Q: The target is a PhoU domain-containing protein from a Synergistaceae bacterium: MNGVGDIERIGDHAQNLIELYDYKRENGVVFSPLARGEFEDMFRTVERAVCLSLESFAEEDPAKAHEVIDVLEEEIDSKEQSMRKSHIERLNHGECNPQSGVIFIDILSNMERIGDHAHNFAFIALDIAKLHA

The starting binder is an antibody Fv: VH: EVQLQQSGAELARPGASVKLSCKASGYNAILFQMQWVKQRPGQGLEWIGAINPVLDYKRYIQNFKGKATLTADKSSSTAYMQLSSLASEDSAVYYCARIDLSPPHYLMDYWGQGTSVTVSS VL: DIVMTQSPASLSMAIGEKVTIRCITSTDIANDINWYQQKPGEPPKLLISEARYLQPGVPSRFSSSGYGTDFVFTIENMLSEDVADYYCLQDFSEDKTFGGGTKLEIK

The two are predicted to dock like this:
Amino acid sequence: MNGVGDIERIGDHAQNLIELYDYKRENGVVFSPLARGEFEDMFRTVERAVCLSLESFAEEDPAKAHEVIDVLEEEIDSKEQSMRKSHIERLNHGECNPQSGVIFIDILSNMERIGDHAHNFAFIALDIAKLHA
Amino acid sequence: EVQLQQSGAELARPGASVKLSCKASGYNAILFQMQWVKQRPGQGLEWIGAINPVLDYKRYIQNFKGKATLTADKSSSTAYMQLSSLASEDSAVYYCARIDLSPPHYLMDYWGQGTSVTVSS
Amino acid sequence: DIVMTQSPASLSMAIGEKVTIRCITSTDIANDINWYQQKPGEPPKLLISEARYLQPGVPSRFSSSGYGTDFVFTIENMLSEDVADYYCLQDFSEDKTFGGGTKLEIK
């Protein structure tokens, strides 16, 4: 009953995102307005999942844990699946250069992994809240 | 679909070096990190390291630092592993492998067929 | 390096029996464990990722559970095609490590 591993992995993936965006900037990789909007939306959802998972633990609030577990994780998975599918199709049709393609997929994968670990942490927070109720 | 084709069997003398290759084909094949795994006869799997040529990144587990050198050629979609100062314990099958992160909840894992290296005195 | 202690090293089971393989880790790895199957003369095949997700095409009789340091891999209703070596792999750290393996045979 210990979420330390999940917090560590969230941090690791956040660091990977920083490095990927630095690499993207330094190499002049620019995403389309549509892709930028998708990533901004994905990022807000992931950020909310992380924040709520931490709040659910600190406040021992089952409702916040349930929002992460029951709503946000599914939303993150759905967005990730949709974005990945459409992006692979663009790569297959030569509509995106390989460097942009790798960076897109790596960013997306790191965001999805953060969501997975926020989900794990929310589940731990929920168990703790039940024990103390 | 990703396919990984590895180079043929190697027979080498102690102290020599060999360079193994792993050519990726299929869409998205060259975009992701390539990993290398060792398996001695009748033994388990041992992770060697990984190379990501897009991000210019390499990683080796401690036991293989100085033993293995990973390189890649993006234009030919080929990853390489050089093994140096060969000894009998280096006799093994060496696999290259790649992880595909599609779909969202699953890791698809693509492996080459393996390259046998035999070090004989 | 994260040490992966996999047990048993070998296992003989009859068709239809339940197979259980365990992997104990030296440190907390959350759910960052994967399970591989390797048949003779073949490369390993990923069956289960992140302690619980079945890969496409993997039969539902395969499952896994666990969190932290204690992980279990299960085959319900063993079939003859399940004869293989099985390995856990942690990907919590950048330095990946495999368990020692379990040889599964028909009794």

Where do they meet?

A: On a mostly helical surface. The light chain faces a charged patch around target Arg9 and Arg113, while the heavy chain reaches Tyr23, Val102 and Ile105. Numbering is sequential along each chain, and residues without a chain label are the target's. All structures and binding outcomes here are computed predictions, not measurements.

Q: The first round swaps heavy-chain Tyr27, which rests on Asn92, to Trp, and light-chain Asp32, salt-bridged to Arg9 and Arg113, to Thr. Does that weaken binding?

A: No, predicted binding is about unchanged, so the start remains the current lead. The tryptophan lies against Ile88. The threonine loses both bridges, but light-chain Asp91 picks up Arg113, perhaps compensating.

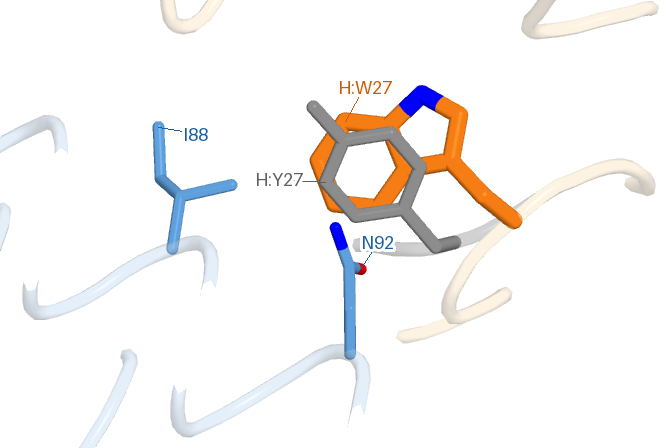
Heavy-chain Tyr27 to Trp, with the old side chain gray, the new orange, and target Ile88 and Asn92 blue. These views use one predicted model apiece and draw its polar contacts as dashes; the text goes by what most predictions agree on, which may be fewer bonds.

Q: Light-chain Arg52 grazes His119 and Asn120, and light-chain Asp91 grazes Arg9. Does swapping them to His and Tyr, respectively, improve or spoil binding?

A: It spoils predicted binding badly. No reliable placement emerges, and neither swap can be singled out.

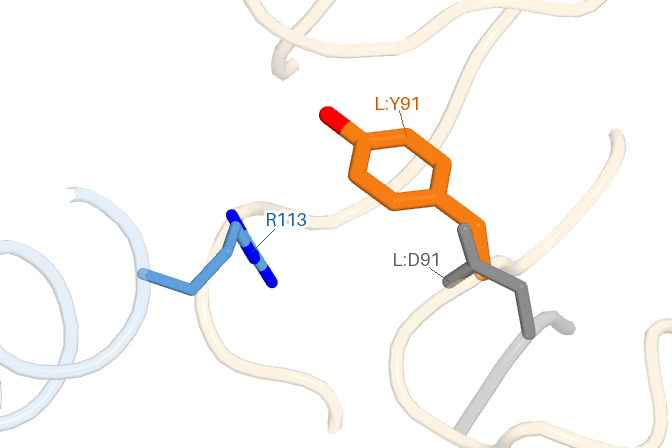
Light-chain Asp91 to Tyr, with target Arg113.

Q: Light-chain Asp28 only brushes Asn2 and Gly5. Does a swap to Gly weaken binding?

A: Yes, it is predicted to, and the binder's position becomes uncertain. Such faint contacts don't explain the loss.

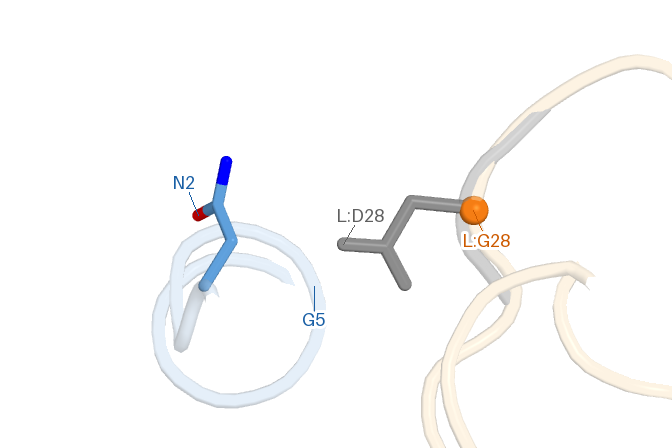
Light-chain Asp28 to Gly, overlaid on the earlier pose, with target Asn2 and Gly5.

Q: Heavy-chain Phe32, against Ile105, becomes Glu, and light-chain Ala30, skimming Gly5, Asp6 and His117, becomes His. Keep or drop?

A: Drop it; predicted binding suffers greatly, with no dependable pose. Charge on a greasy patch or bulk in a tight spot could be responsible.

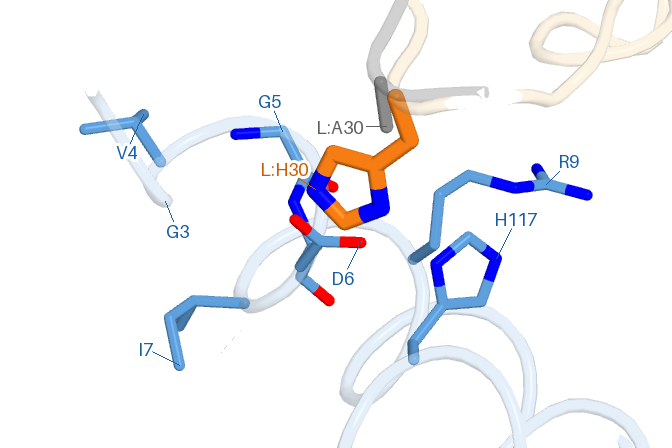
Light-chain Ala30 to His, overlaid on the earlier pose, with target Gly5, Asp6, Arg9 and His117.

Q: Which way does affinity move when light-chain Asp32, the partner of Arg9 and Arg113, becomes Glu?

A: Upward, by prediction, making this the current lead. Glutamate keeps both bridges, lies against Arg9 and His117, and hydrogen-bonds to His117. Its extra methylene probably supplies the reach.

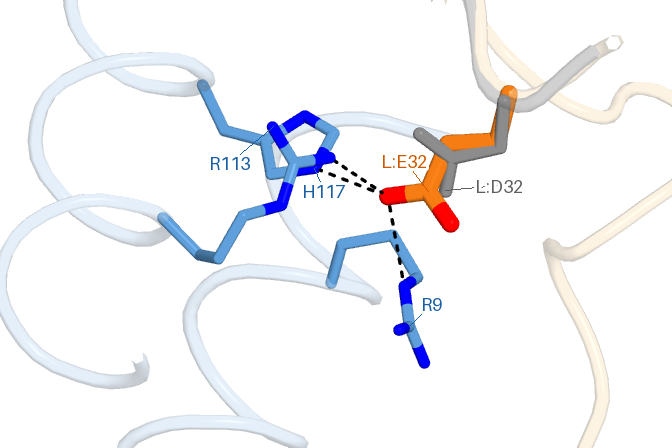
Light-chain Asp32 to Glu, with target Arg9, Arg113 and His117.

Q: Light-chain Asp28 now hydrogen-bonds to the Gly5 backbone. Does swapping it to Met make a weaker binder?

A: Yes, much weaker in the prediction, which finds no convincing pose. Methionine's side chain cannot replace that bond, a plausible cause.

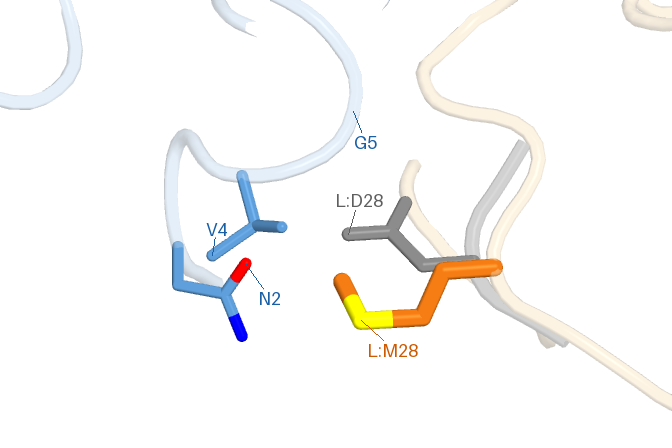
Light-chain Asp28 to Met, overlaid on the earlier pose, with target Asn2, Val4 and Gly5.

Q: Heavy-chain Val54, on Val102, becomes Met; heavy-chain His105, hydrogen-bonded to Glu73, becomes Phe; and light-chain Phe92, covering Gly5, Glu8 and Arg9, becomes Ile. Do these help or harm?

A: They harm predicted binding severely. Methionine adds Pro98 and Gln99, and phenylalanine meets Arg84 instead of Glu73. Isoleucine lacks its predecessor's backbone hydrogen bond to Arg9, and light-chain Glu32 loses Arg9 too. Loosening there may outweigh the gains.

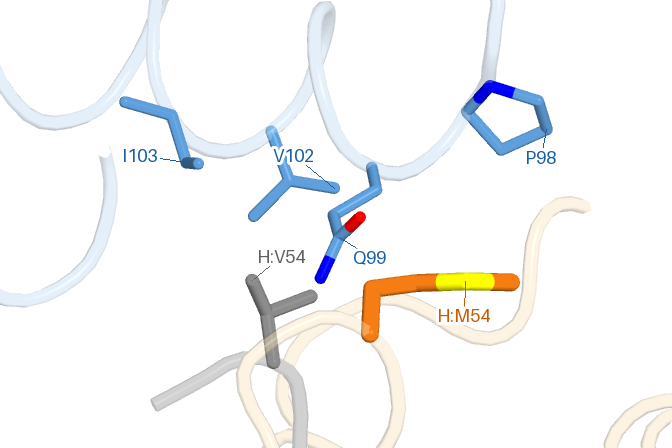
Heavy-chain Val54 to Met, with target Pro98, Gln99, Val102 and Ile103.

Q: Does swapping light-chain Ala30, lightly touching Gly5, Asp6 and His117, to Asn weaken binding?

A: Yes, predicted binding falls sharply, without a trustworthy pose. There may be room only for a small side chain, which would also fit the histidine result.

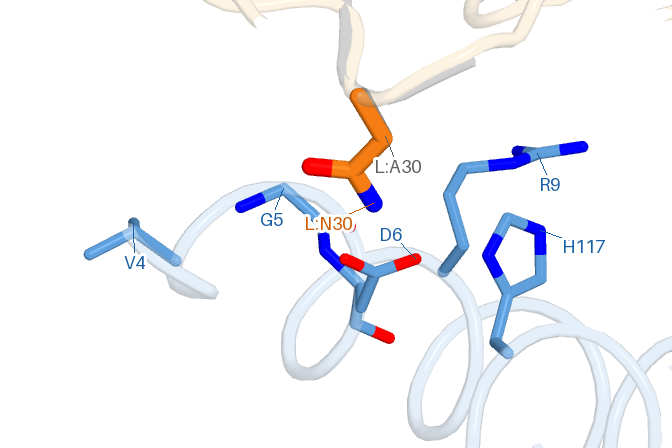
Light-chain Ala30 to Asn, overlaid on the earlier pose, with target Gly5, Asp6, Arg9 and His117.

Q: Heavy-chain Tyr27, on Ile88 and Asn92, becomes Asp; heavy-chain Phe32, on Val102 and Ile105, becomes Ile; and light-chain Glu50, bridging to Arg113, becomes Gln. Keep or drop?

A: Either way; predicted binding hardly shifts, and the current lead stays. Aspartate just reaches Asn92, isoleucine retains Val102, and glutamine hydrogen-bonds to Arg113. Light-chain Asp91 again bridges to Arg113, possibly offsetting the losses.

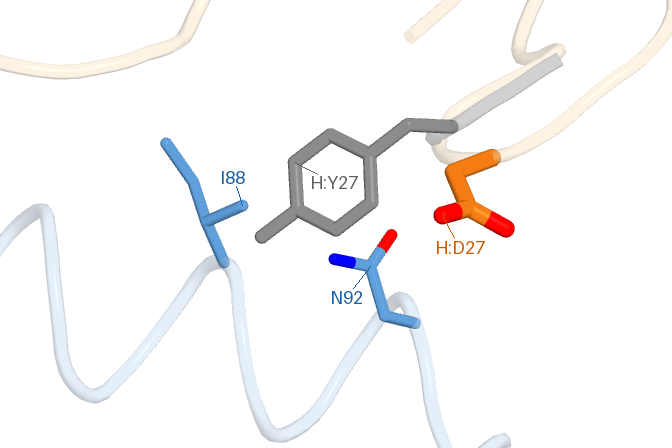
Heavy-chain Tyr27 to Asp, with target Ile88 and Asn92.

Q: Heavy-chain Val54, touching Val102, becomes Thr, and heavy-chain Pro104, touching Gln81, becomes Lys. Which way does affinity go?

A: Predicted affinity rises, and both swaps join the current lead. Lysine forms salt bridges with Asp77, Glu112 and Asp116. Threonine keeps Val102, adds Gln99 and bonds to Tyr23 through its backbone. Matching the acidic patch looks helpful, though the swaps come only as a pair.

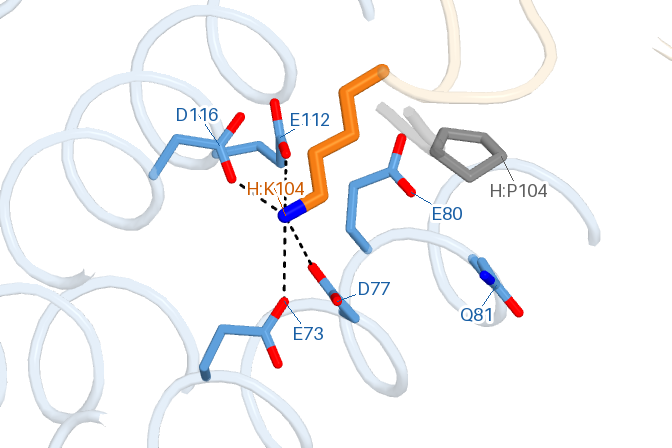
Heavy-chain Pro104 to Lys, with target Asp77, Gln81, Glu112 and Asp116.

Q: Heavy-chain Pro103, grazing Arg84, becomes Ala, and heavy-chain Tyr106, with no lasting contact, becomes Arg. Is this a weaker binder?

A: No, a stronger one is predicted, and it becomes the current lead. Alanine's backbone hydrogen-bonds to Arg84, and arginine pairs with Asp106. A freer loop, another matched charge, or both could explain it.

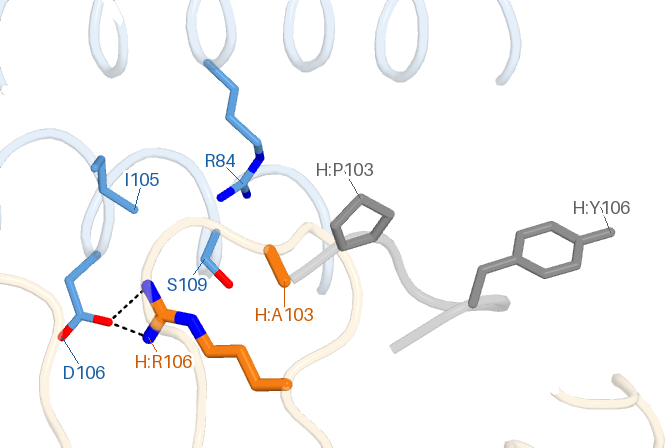
Heavy-chain Tyr106 to Arg and Pro103 to Ala, the old binder overlaid on the new pose, with target Arg84 and Asp106.

Q: Heavy-chain Tyr57 and His105, both without steady contacts here, become Ile and Arg, respectively. Light-chain Phe92, on Gly5, Glu8 and Arg9, becomes Ala. Do these improve or spoil binding?

A: They improve predicted binding, and all enter the current lead. Isoleucine settles on Tyr23, and arginine bridges to Glu112 and Asp116 despite nearby Arg113. Alanine keeps the backbone bond to Arg9, suggesting the ring is dispensable. Credit can't be divided among them.

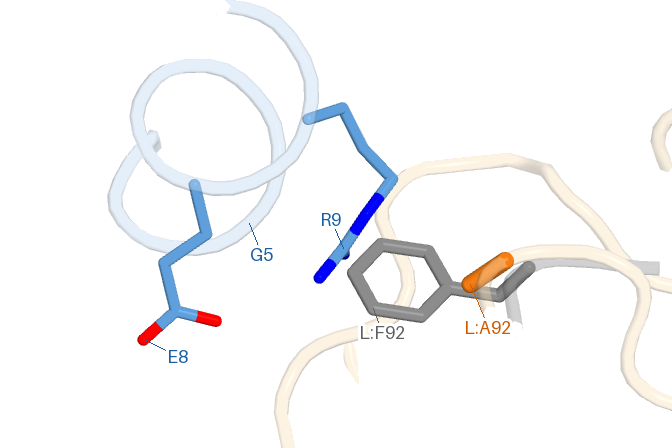
Light-chain Phe92 to Ala, with target Gly5, Glu8 and Arg9.

Q: Light-chain Asp28 hydrogen-bonds to Gly5 and, through its backbone, Arg9. Does a swap to Tyr weaken binding?

A: Yes, greatly, according to the prediction. Tyrosine spreads over Asn2, Gly5, Asp6 and Arg9 and bonds to Asp6, but both original bonds vanish, and light-chain Glu32 no longer nestles against Arg9 and His117. Like the Gly and Met results, this suggests a short polar anchor matters.

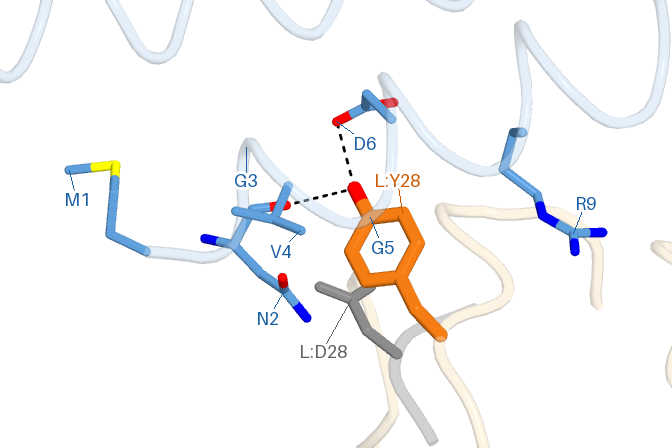
Light-chain Asp28 to Tyr, with target Asn2, Gly5, Asp6 and Arg9.

Q: Heavy-chain Thr54, on Pro98 and Val102, becomes Lys; heavy-chain Ile57, on Tyr23, becomes Arg; and heavy-chain Leu101, skimming Val102, Ile105 and Asp106, becomes Asn. Keep or drop?

A: Drop it; predicted binding suffers. Arginine gains a bridge to Glu19 and asparagine a backbone bond to Arg84, but lysine loses Pro98. This largely nonpolar surface may disfavor polar replacements.

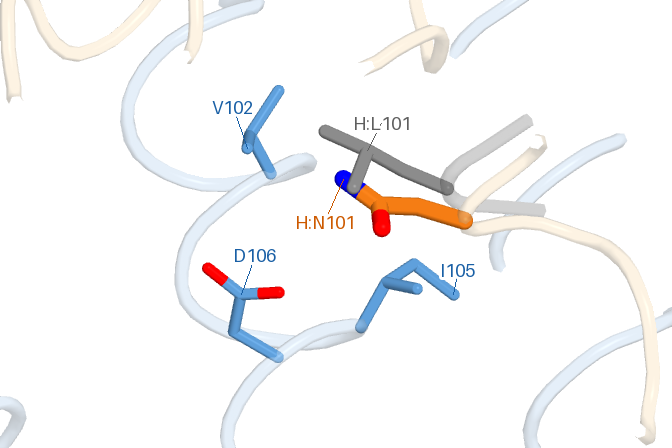
Heavy-chain Leu101 to Asn, with target Val102, Ile105 and Asp106.

Q: Heavy-chain Asn28, brushing Asn92, becomes Asp; heavy-chain Leu55, contacting Tyr23, Gln99, Val102 and Ile103, becomes Val; and light-chain Ala92, bonded to Arg9, becomes Ile. Where does affinity head?

A: Steeply downward, by prediction, so the current lead stays. Aspartate makes no stable contact, valine loses Tyr23 and Ile103, and isoleucine again lacks the Arg9 bond. Either of those last two losses could be decisive.

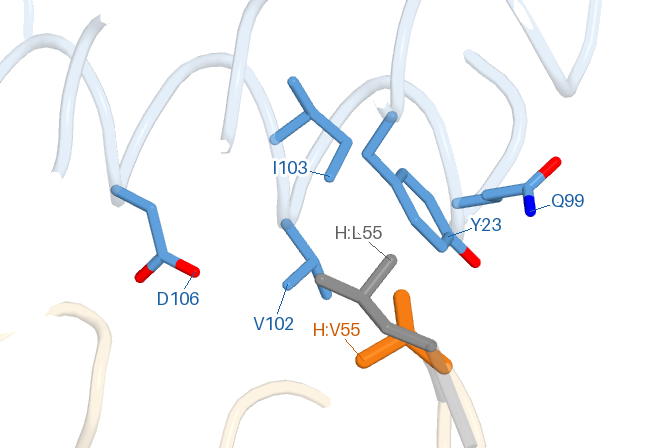
Heavy-chain Leu55 to Val, with target Tyr23, Gln99, Val102 and Ile103.

Q: Light-chain Glu94 hydrogen-bonds to Asn16. Does swapping it to Gln make a weaker binder?

A: No, predicted binding is about the same, and the swap isn't carried forward. Glutamine keeps the bond, so the charge seems unnecessary.

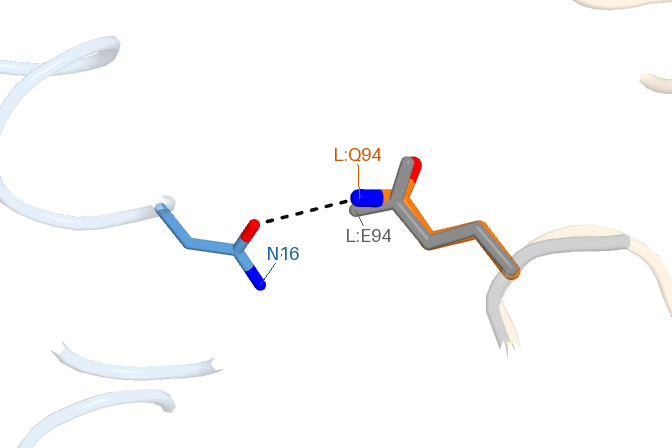
Light-chain Glu94 to Gln, with target Asn16.

Q: Which design is best overall?

A: The one from round twelve: VH: EVQLQQSGAELARPGASVKLSCKASGYNAILFQMQWVKQRPGQGLEWIGAINPTLDIKRYIQNFKGKATLTADKSSSTAYMQLSSLASEDSAVYYCARIDLSAKRRLMDYWGQGTSVTVSS VL: DIVMTQSPASLSMAIGEKVTIRCITSTDIANEINWYQQKPGEPPKLLISEARYLQPGVPSRFSSSGYGTDFVFTIENMLSEDVADYYCLQDASEDKTFGGGTKLEIK

It carries heavy-chain Thr54, Ile57, Ala103, Lys104, Arg105 and Arg106, plus light-chain Glu32 and Ala92. It is predicted to bind far better than the start, with a confidently modelled interface.

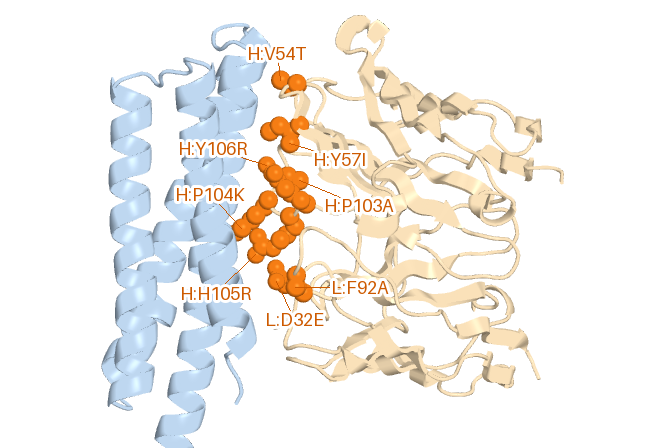
The final complex, target pale blue and binder pale orange, with side chains that differ from the start as orange spheres.

Q: What does this target want from a binder?

A: The predictions favor positive side chains at heavy-chain 104 to 106, facing Asp77, Asp106, Glu112 and Asp116, and glutamate at light-chain 32, reaching Arg113 and His117. They favor nonpolar contact from heavy-chain Leu55 and Ile57 around Tyr23 and Val102, although the heavy-chain evidence comes from combined swaps.

Near Gly5 and Arg9, they favor keeping light-chain Asp28, a small light-chain Ala30, and the backbone bond from light-chain 92. They argue against added bulk at light-chain 28 or 30 and, less certainly, isoleucine at light-chain 92. Heavy-chain 27 and light-chain 94 appear more forgiving.